The target is an Fe-S oxidoreductase from Actinomycetes.

Target sequence: MERAGTHTRGRAVSVVTYLALVYATLWRAEIAFDDEHRLFLCRGMRAGFGRGGTTIGAAYLTRANISRSVLRHEAVHADQWARYGPLFAVRYLVEELRNPGARNRFEIEAGLDDGGYASRS

Starting minibinder: MKLSKREKRRIILKIAALVAILIAYLAIKAIKDSDEDSEEAELKAAAAIVSSFLSYKSLKDKIEEEEYNQ

Predicted starting complex, target first:
């Protein structure tokens, strides 16, 4: 029995999670719920992503990258979505503008090594 | 002045972030100006915000993949 609404990180992200799942379905992703990380894993996205992915609400969208370290990283992003609601998107973008990439405080919080930033020079 | 490939990519990402923020702002403003606090207005704002965010993250992912591969 699936409690999709109760397995997510609260109602504040339900709208954005719904939108992300619809988008993933339109691009023919396989959707499964990962209980360990409390994420909808949307794999096989036919467009939009190379090696990485992104988390919108409680839905992680990717082509194929479901490594344990990445899921740990993206679970933190789902928590950020739950904390700030849909406006997390705007908060993230403003932070990217001021402190891009590995300096973005939301990426640092999620773990730079787990997100693949630490190997860059 | 000469810019490295990395510097050009950073400029592109900054411009993309500005455009995404502007789109999100305009969507929120348009909904507030319509005097609607309805569920439809909230969904439209969320859709615009999510769309602009997703577009930015997709571009960032592509650029970061290119940097990882040299």
């Amino acid at each position: 029995m699936e409690r999709a609404g109760t397995h997510t990180r609260g109602r504040a992200v339900s709208v954005v999670t719904y939108l992300a799942l619809v988008y993933a379905t339109l691009w023919r992703a396989e959707i499964a719920f990962d209980d360990e990380h409390r994420l909808f894993l949307c794999r096989g996205m036919r467009a939009g992503f190379g090696r990485g992915g992104t988390t919108i609400g409680a839905a992680y969208l990717t082509r194929a990258n479901i490594s344990r370290s990445v899921l740990r990283h993206e679970a933190v992003h789902a928590d950020q979505w739950a904390r700030y609601g849909p406006l997390f998107a705007v908060r993230y973008l403003v932070e990217e503008l001021r402190n891009p990439g590995a300096r973005n405080r939301f990426e640092i919080e999620a773990g730079l090594d787990d997100g693949g930033y630490a190997s860059r020079s | 002045m000469k810019l490295s490939k990395r510097e050009k990519r950073r400029i592109i990402l900054k411009i993309a972030a500005l455009v995404a923020i502007l789109i999100a702002y305009l969507a929120i403003k348009a909904i507030k100006d319509s005097d609607e606090d309805s569920e439809e207005a909230e969904l439209k704002a969320a859709a615009a915000i999510v769309s602009s965010f997703l577009s930015y993250k997709s571009l960032k992912d592509k650029i970061e993949e290119e940097e990882y591969n040299q």

All structures and binding effects described here are computational predictions, not measurements.

K14, on the binder's first helix, rests against target L97. Does K14F raise, lower or preserve predicted binding? It preserves it. The phenylalanine meets the same leucine, and binder A17 and I21 also pack there, while binder L54 loses target I56. An aromatic ring seems to offer no net advantage over lysine's carbon chain, and the starting design remains the parent sequence.

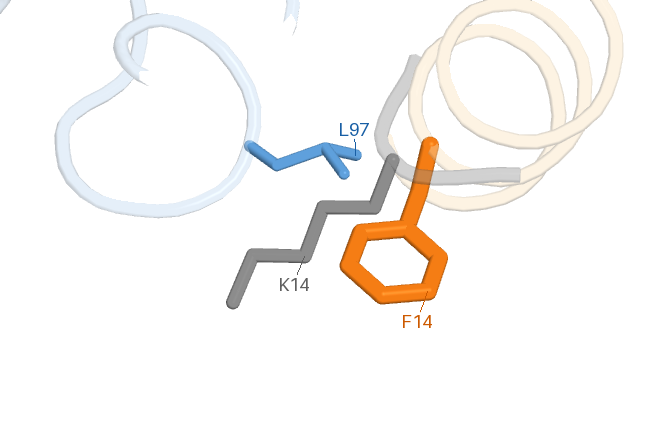
K14F beside target L97, with the old side chain in gray, the new one in orange and the target in blue. Dashes in these pictures mark polar contacts in a single prediction; the text follows the consensus of the predictions, so the two can differ.

Y56, on the second helix, lies against target L93 and E96. Can I order Y56W without worrying about losing binding? Yes, predicted binding holds steady. The larger ring adds target Y92, but nearby polar contacts shift: binder K57 trades its hydrogen bond to Y92 for one to the target's G53 backbone, and binder K60 loses its salt bridge with E96. The gains and losses may cancel, and the mutation is not kept.

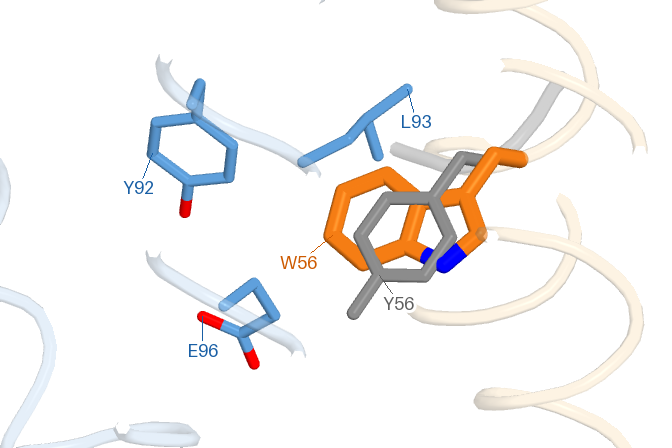
Y56W with target Y92, L93 and E96.

K14A shortens the lysine that leans on target L97. Does it help or hurt? Neither, in the prediction. Alanine hardly reaches L97, so this contact probably contributes little. The parent sequence stays.

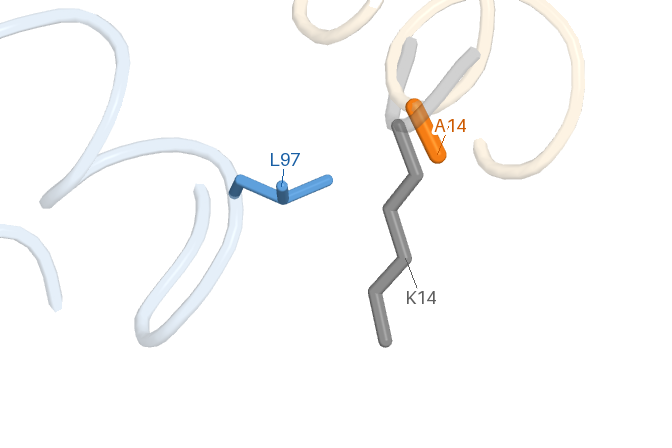
K14A beside target L97.

Binder A17 grazes target L93, I21 packs against L93 and V94, and Y56 covers L93 and E96. Is binding impaired by A17E+I21T+Y56E? Yes, predicted binding falls sharply, and the variant has no reliable placement on the target. Two acids and a small polar residue probably suit this greasy patch poorly, especially with target E96 nearby, though no single mutation can be blamed.

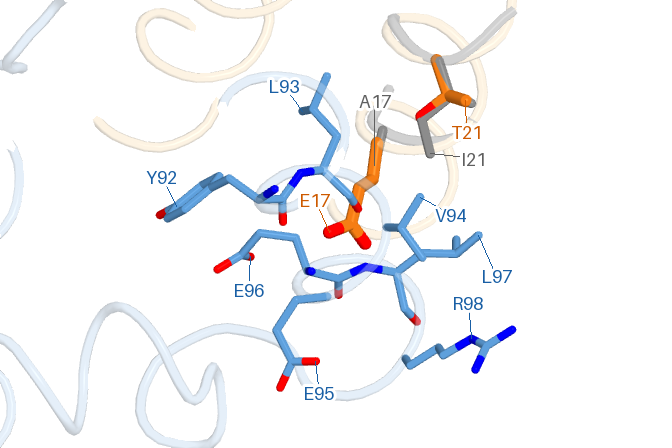
I21T and A17E laid onto the earlier design's pose, near target L93, V94, E96 and L97.

I49, on the second helix, only brushes target P86, L87, A89 and V90. Gain, loss or no change from I49N? A large predicted loss, with no dependable bound arrangement. Asparagine's amide would find few hydrogen-bond partners in these nonpolar surroundings, and it may also weaken the binder's own helix. Even a lightly touching residue can matter greatly.

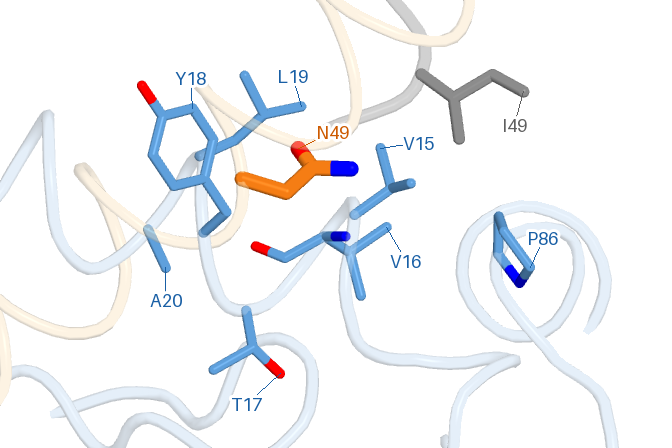
I49N laid onto the earlier design's pose, near target V15, V16, L19 and P86.

Binder L18 contacts target L97, A47 just reaches L19, and F53 sits among target I56, W81, A89 and Y92. Does L18I+A47M+F53V raise, lower or preserve predicted binding? It lowers it. I18 keeps L97 and M47 packs against L19, but V53 holds only I56 and A89. Losing contact with the aromatic W81 and Y92 is the likeliest cost, although F53V is not tested alone. The variant is dropped.

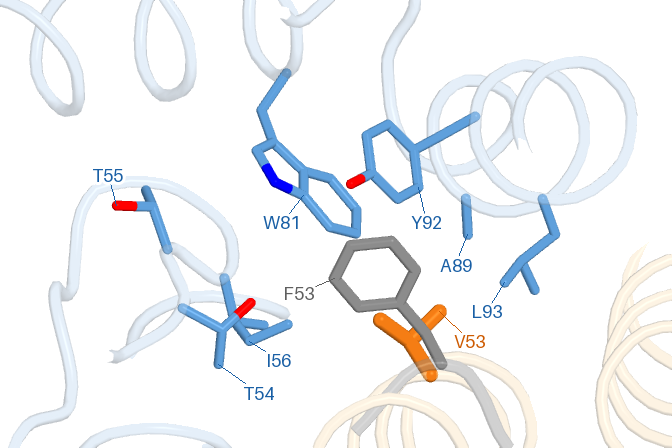
F53V among target I56, W81, A89 and Y92.

On the second helix, A46 skims target V15 and L19, A47 skims L19, and E65 rests on G50. Can I order A46N+A47I+E65L without worrying about losing binding? Yes, binding is expected to stay level. N46 reaches target V15 and P86, I47 packs against L19, and L65 moves to R51. There appears to be room for larger side chains here, but this set brings no net benefit and is not adopted.

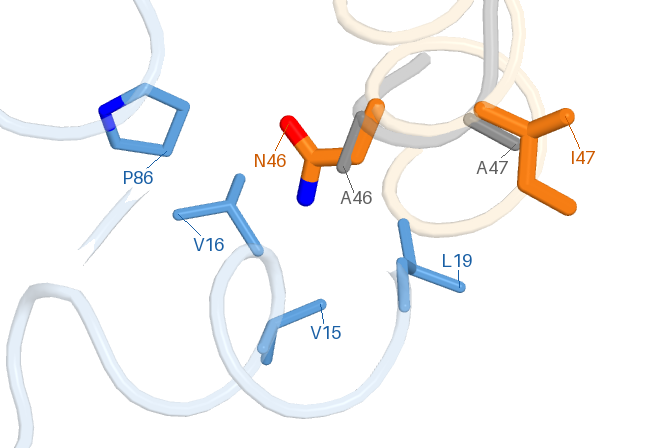
A46N and A47I with target V15, V16, L19 and P86.

Binder A17 lies close to target L93, L54 packs against Y23 and I56, and E65 touches G50. Binder K57 rests on target T54 and Y92, hydrogen-bonds to Y92 and forms a salt bridge with E107. Does A17P+L54F+K57L+E65K help or hurt? It hurts badly in the prediction, leaving the binder without a credible docked position. Proline may disrupt the first helix, leucine cannot make lysine's polar bonds, and phenylalanine may crowd its site. Their effects cannot be separated.

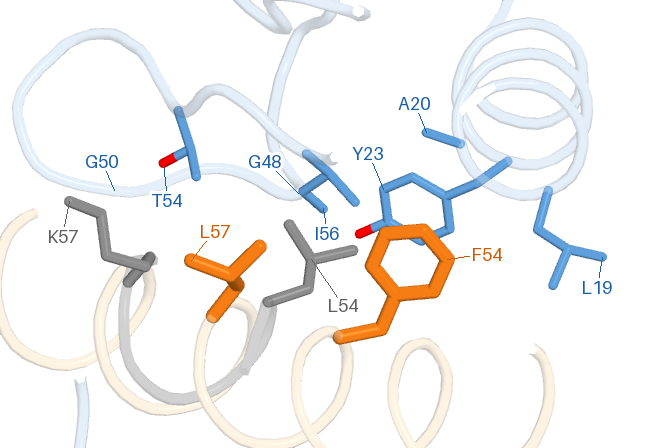
L54F and K57L with target Y23, T54 and I56.

Binder D61 lies against target F49 and G52 and hydrogen-bonds to the backbone of G50 and G52. Binder L54 contacts target Y23 and I56, and E65 contacts G50. Is binding impaired by L54I+D61R+E65Y? Yes, predicted binding weakens. I54 keeps both partners and Y65 rests on target R51. R61 bonds to the target's G53 backbone and pairs with E74, but gives up the aspartate's contacts. A short carboxylate, able to accept bonds from backbone NH groups, may suit this glycine-rich loop better. The starting design is still the parent sequence.

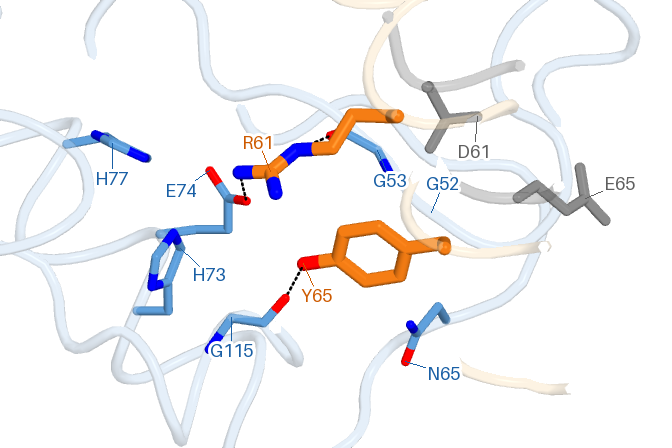
D61R and E65Y with target G52, G53 and E74.

S58, on the second helix, touches only target G48. Gain, loss or no change from S58E? A predicted gain. Glutamate keeps G48, adds packing against target F49 and hydrogen-bonds to Y23. Its extra length probably lets it lie along the loop while its carboxylate reaches the tyrosine hydroxyl. This variant becomes the parent sequence.

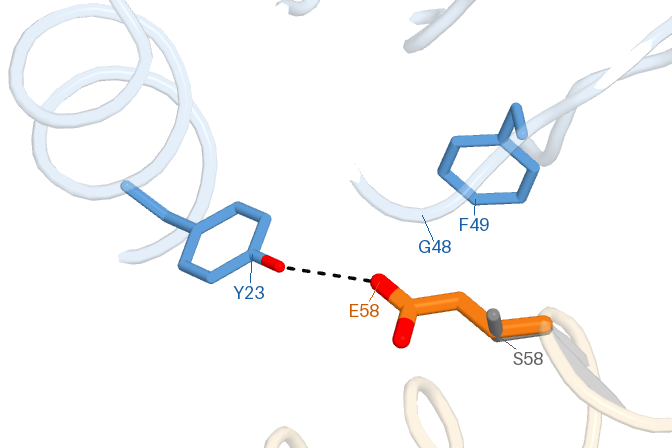
S58E with target Y23, G48 and F49.

Binder K57 engages target T54, Y92 and E107, E64 has no lasting contact, and E65 and Y68 both rest on target R51. Does K57R+E64M+E65Q+Y68F raise, lower or preserve predicted binding? It preserves it. R57 keeps lysine's partners and adds hydrogen bonds to target T54 and the G53 backbone. M64 finds target G101 and Y117, Q65 stays on R51, and F68 shifts to G116. However, binder E58 lets go of Y23 and F49, and D61 loses its bond to G52, which may offset the additions. The parent sequence is unchanged.

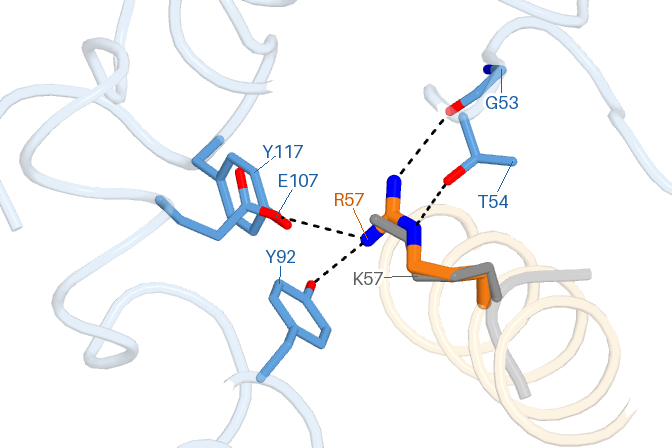
K57R with target G53, T54, Y92, E107 and Y117.

Binder A17 makes only glancing contact with target L93 and L97. Can I order A17L without worrying about losing binding? Yes, predicted binding is about the same. Leucine packs against target L93, E96 and L97, while binder A20 loses L93 and F53 gains it. Packing seems to be redistributed more than improved, and the mutation is left out.

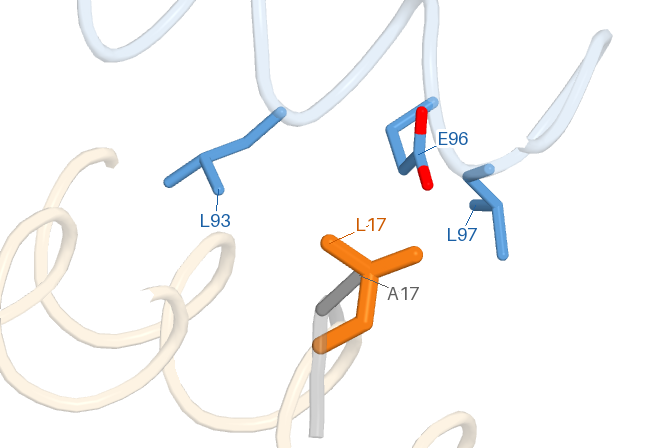
A17L with target L93, E96 and L97.

Binder L54 now sits against target Y23, F49 and I56. Y56 packs against L93 and hydrogen-bonds to E96, and K57 bonds to Y92 and E107. Does L54F+Y56I+K57M help or hurt? It hurts, with a steep predicted drop. F54 spreads onto target W27, M45 and L61, but I56 of the binder keeps only L93, and M57 packs against T54 and Y92 without polar bonds. Binder E58 also loses its bond to Y23. Extra nonpolar contact apparently cannot replace these interactions, or the larger ring may itself be disruptive.

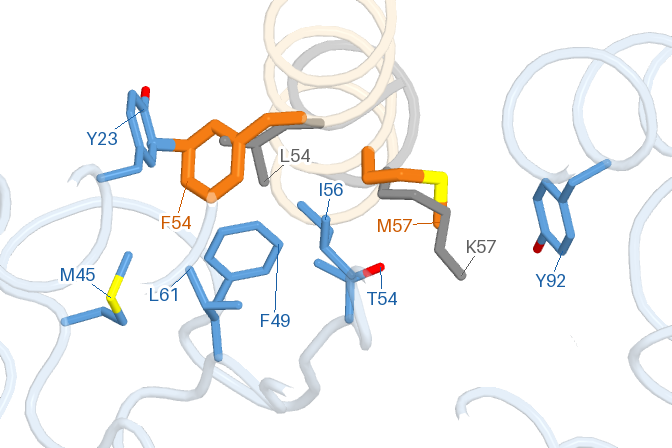
L54F and K57M with target Y23, M45, F49, T54, I56, L61 and Y92.

Binder L18 touches target L97, A24 grazes V90, E58 bonds to Y23 beside G48 and F49, and E64 has no stable partner. Is binding impaired by L18V+A24K+E58Q+E64D? Yes, severely in the prediction, and no trustworthy complex emerges. Lysine may be too large and charged for the spot beside V90, and neutral glutamine may hold Y23 less well, but neither explanation is tested separately.

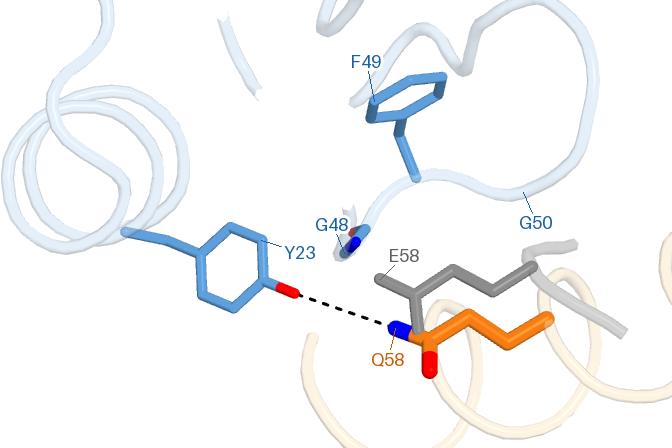
E58Q with target Y23, G48, F49 and G50.

Binder A46 lightly touches target V15 and L19, while S52 and E64 make no persistent contact. Gain, loss or no change from A46I+S52A+E64D? A gain in predicted binding, even though binder K60 loses its salt bridge with target E96. I46 packs against target V15 and P86, and A52 and D64 remain out of contact. Asparagine reached the same pair in a variant with no net benefit, so nonpolar character may matter, though alanine at 52 could also help by stabilizing the helix. All three mutations enter the parent sequence.

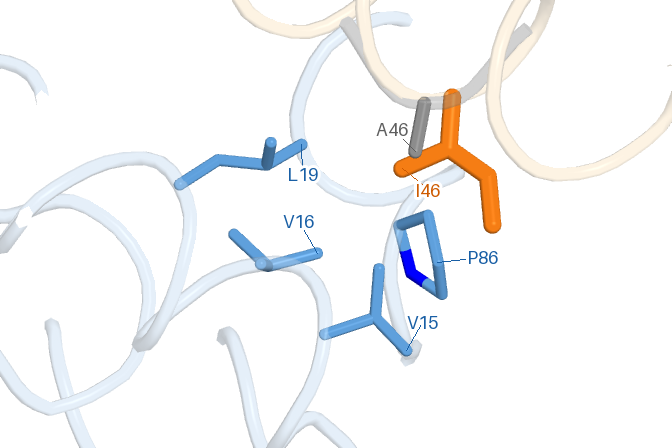
A46I with target V15, V16, L19 and P86.

Binder K14 and L18 share target L97, I49 skirts P86, L87, A89 and V90, and E58 bonds to Y23. Does K14M+L18M+I49E+E58H raise, lower or preserve predicted binding? It lowers it greatly, and the binder's position becomes uncertain. I49E is a strong suspect, since a polar residue there was damaging on its own. Replacing the glutamate at 58 may add to the loss.

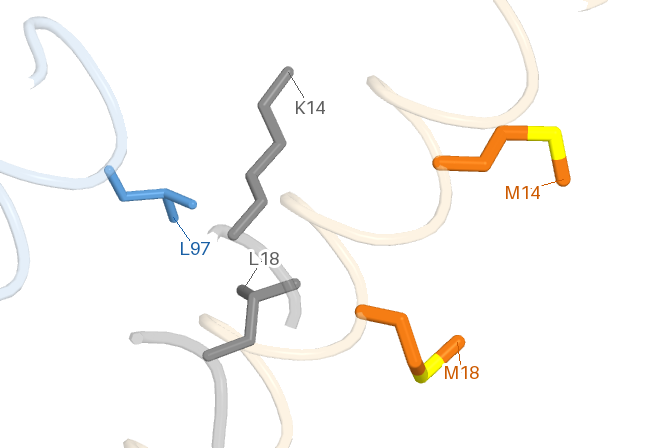
L18M and K14M laid onto the earlier design's pose, beside target L97.

Binder I12 and L22 have no regular contact with the target, A24 grazes V90, and K57 engages T54, Y92 and E107. Can I order I12K+L22K+A24S+K57R without worrying about losing binding? Yes, binding is predicted to improve. R57 hydrogen-bonds to target T54, Y92 and the G53 backbone, although the E107 salt bridge is gone. The new lysines stay off the interface and S24 still just reaches V90, while binder I46 gains target A12 and F53 gains L93. Arginine's wider bonding reach may help, but an earlier variant containing it was neutral, so the credit belongs to the set. All four mutations are carried forward.

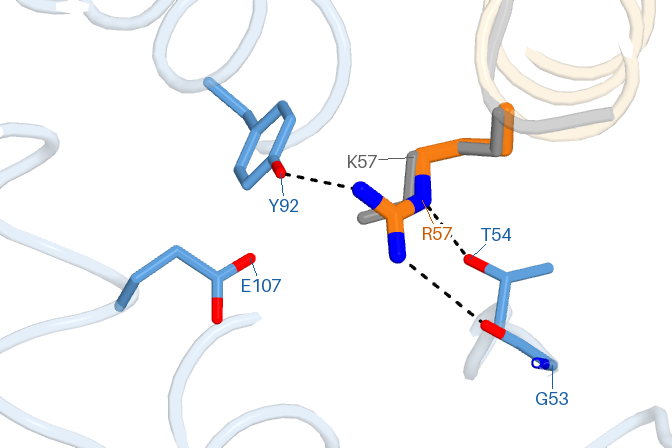
K57R with target G53, T54, Y92 and E107.

L18, on the first helix, packs against target L97. Does L18I help or hurt? Neither, as predicted. Isoleucine keeps that contact, while binder I28 loses target L87 and I46 loses A12. Either nonpolar shape seems adequate here, and the parent sequence keeps leucine.

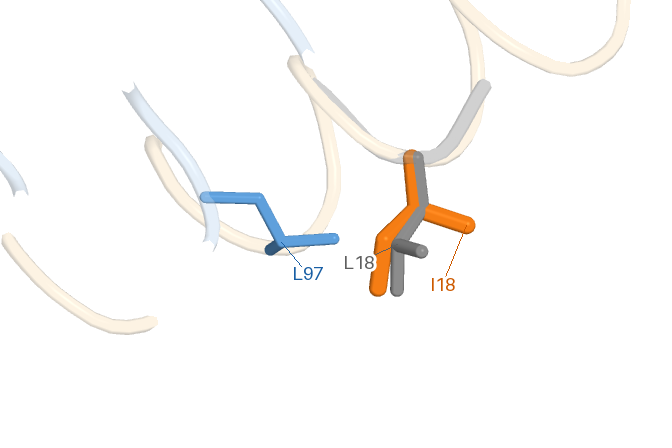
L18I beside target L97.

The best design combines S58E, A46I+S52A+E64D and I12K+L22K+A24S+K57R. Its predicted binding is far better than that of the starting design, and its interface is modelled with confidence.

Final sequence: MKLSKREKRRIKLKIAALVAIKISYLAIKAIKDSDEDSEEAELKAIAAIVSAFLSYRELKDKIDEEEYNQ

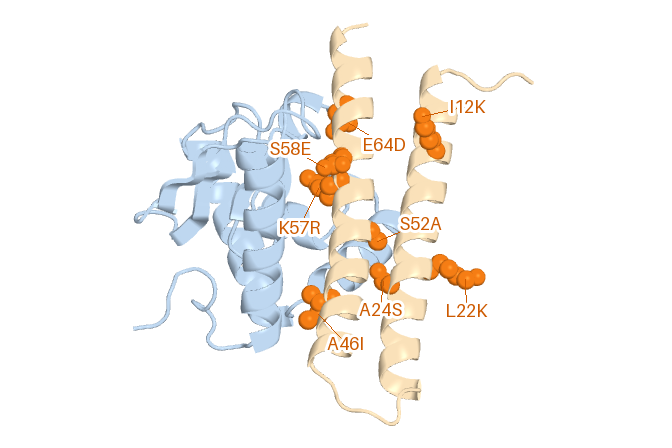
The final complex, with the target in pale blue, the binder in pale orange and side chains that differ from the start as orange spheres.

Against this target, the predictions favor a nonpolar face along the binder's second helix. I46 covers target A12, V15 and P86, V50 meets V16 and I56, the aromatic F53 fills the space by W81 and Y92, and L54 meets Y23, F49 and I56. Position 49 is best kept nonpolar despite its light contact. On the first helix, L18, A20 and I21 cover the target patch formed by L93, V94 and L97, where extra bulk at 14 or 17 brings no predicted benefit.

Further along the second helix, the predictions favor side chains that both pack and hydrogen-bond. These are tyrosine at 56 for target L93 and E96, with tryptophan tolerated; arginine or lysine at 57 for T54 and Y92; glutamate at 58 for Y23, the only single mutation to give a gain; and aspartate at 61 for the backbone of G50 and G52.

The clearest thing to avoid is a polar residue at binder position 49. Variants with several mutations also argue, less directly, against shrinking F53, placing phenylalanine at 54, making 57 nonpolar, replacing E58 or D61, and putting acids or proline against the target's L93 patch. Added contacts often leave predicted binding unchanged or worse when they come at the expense of existing hydrogen bonds.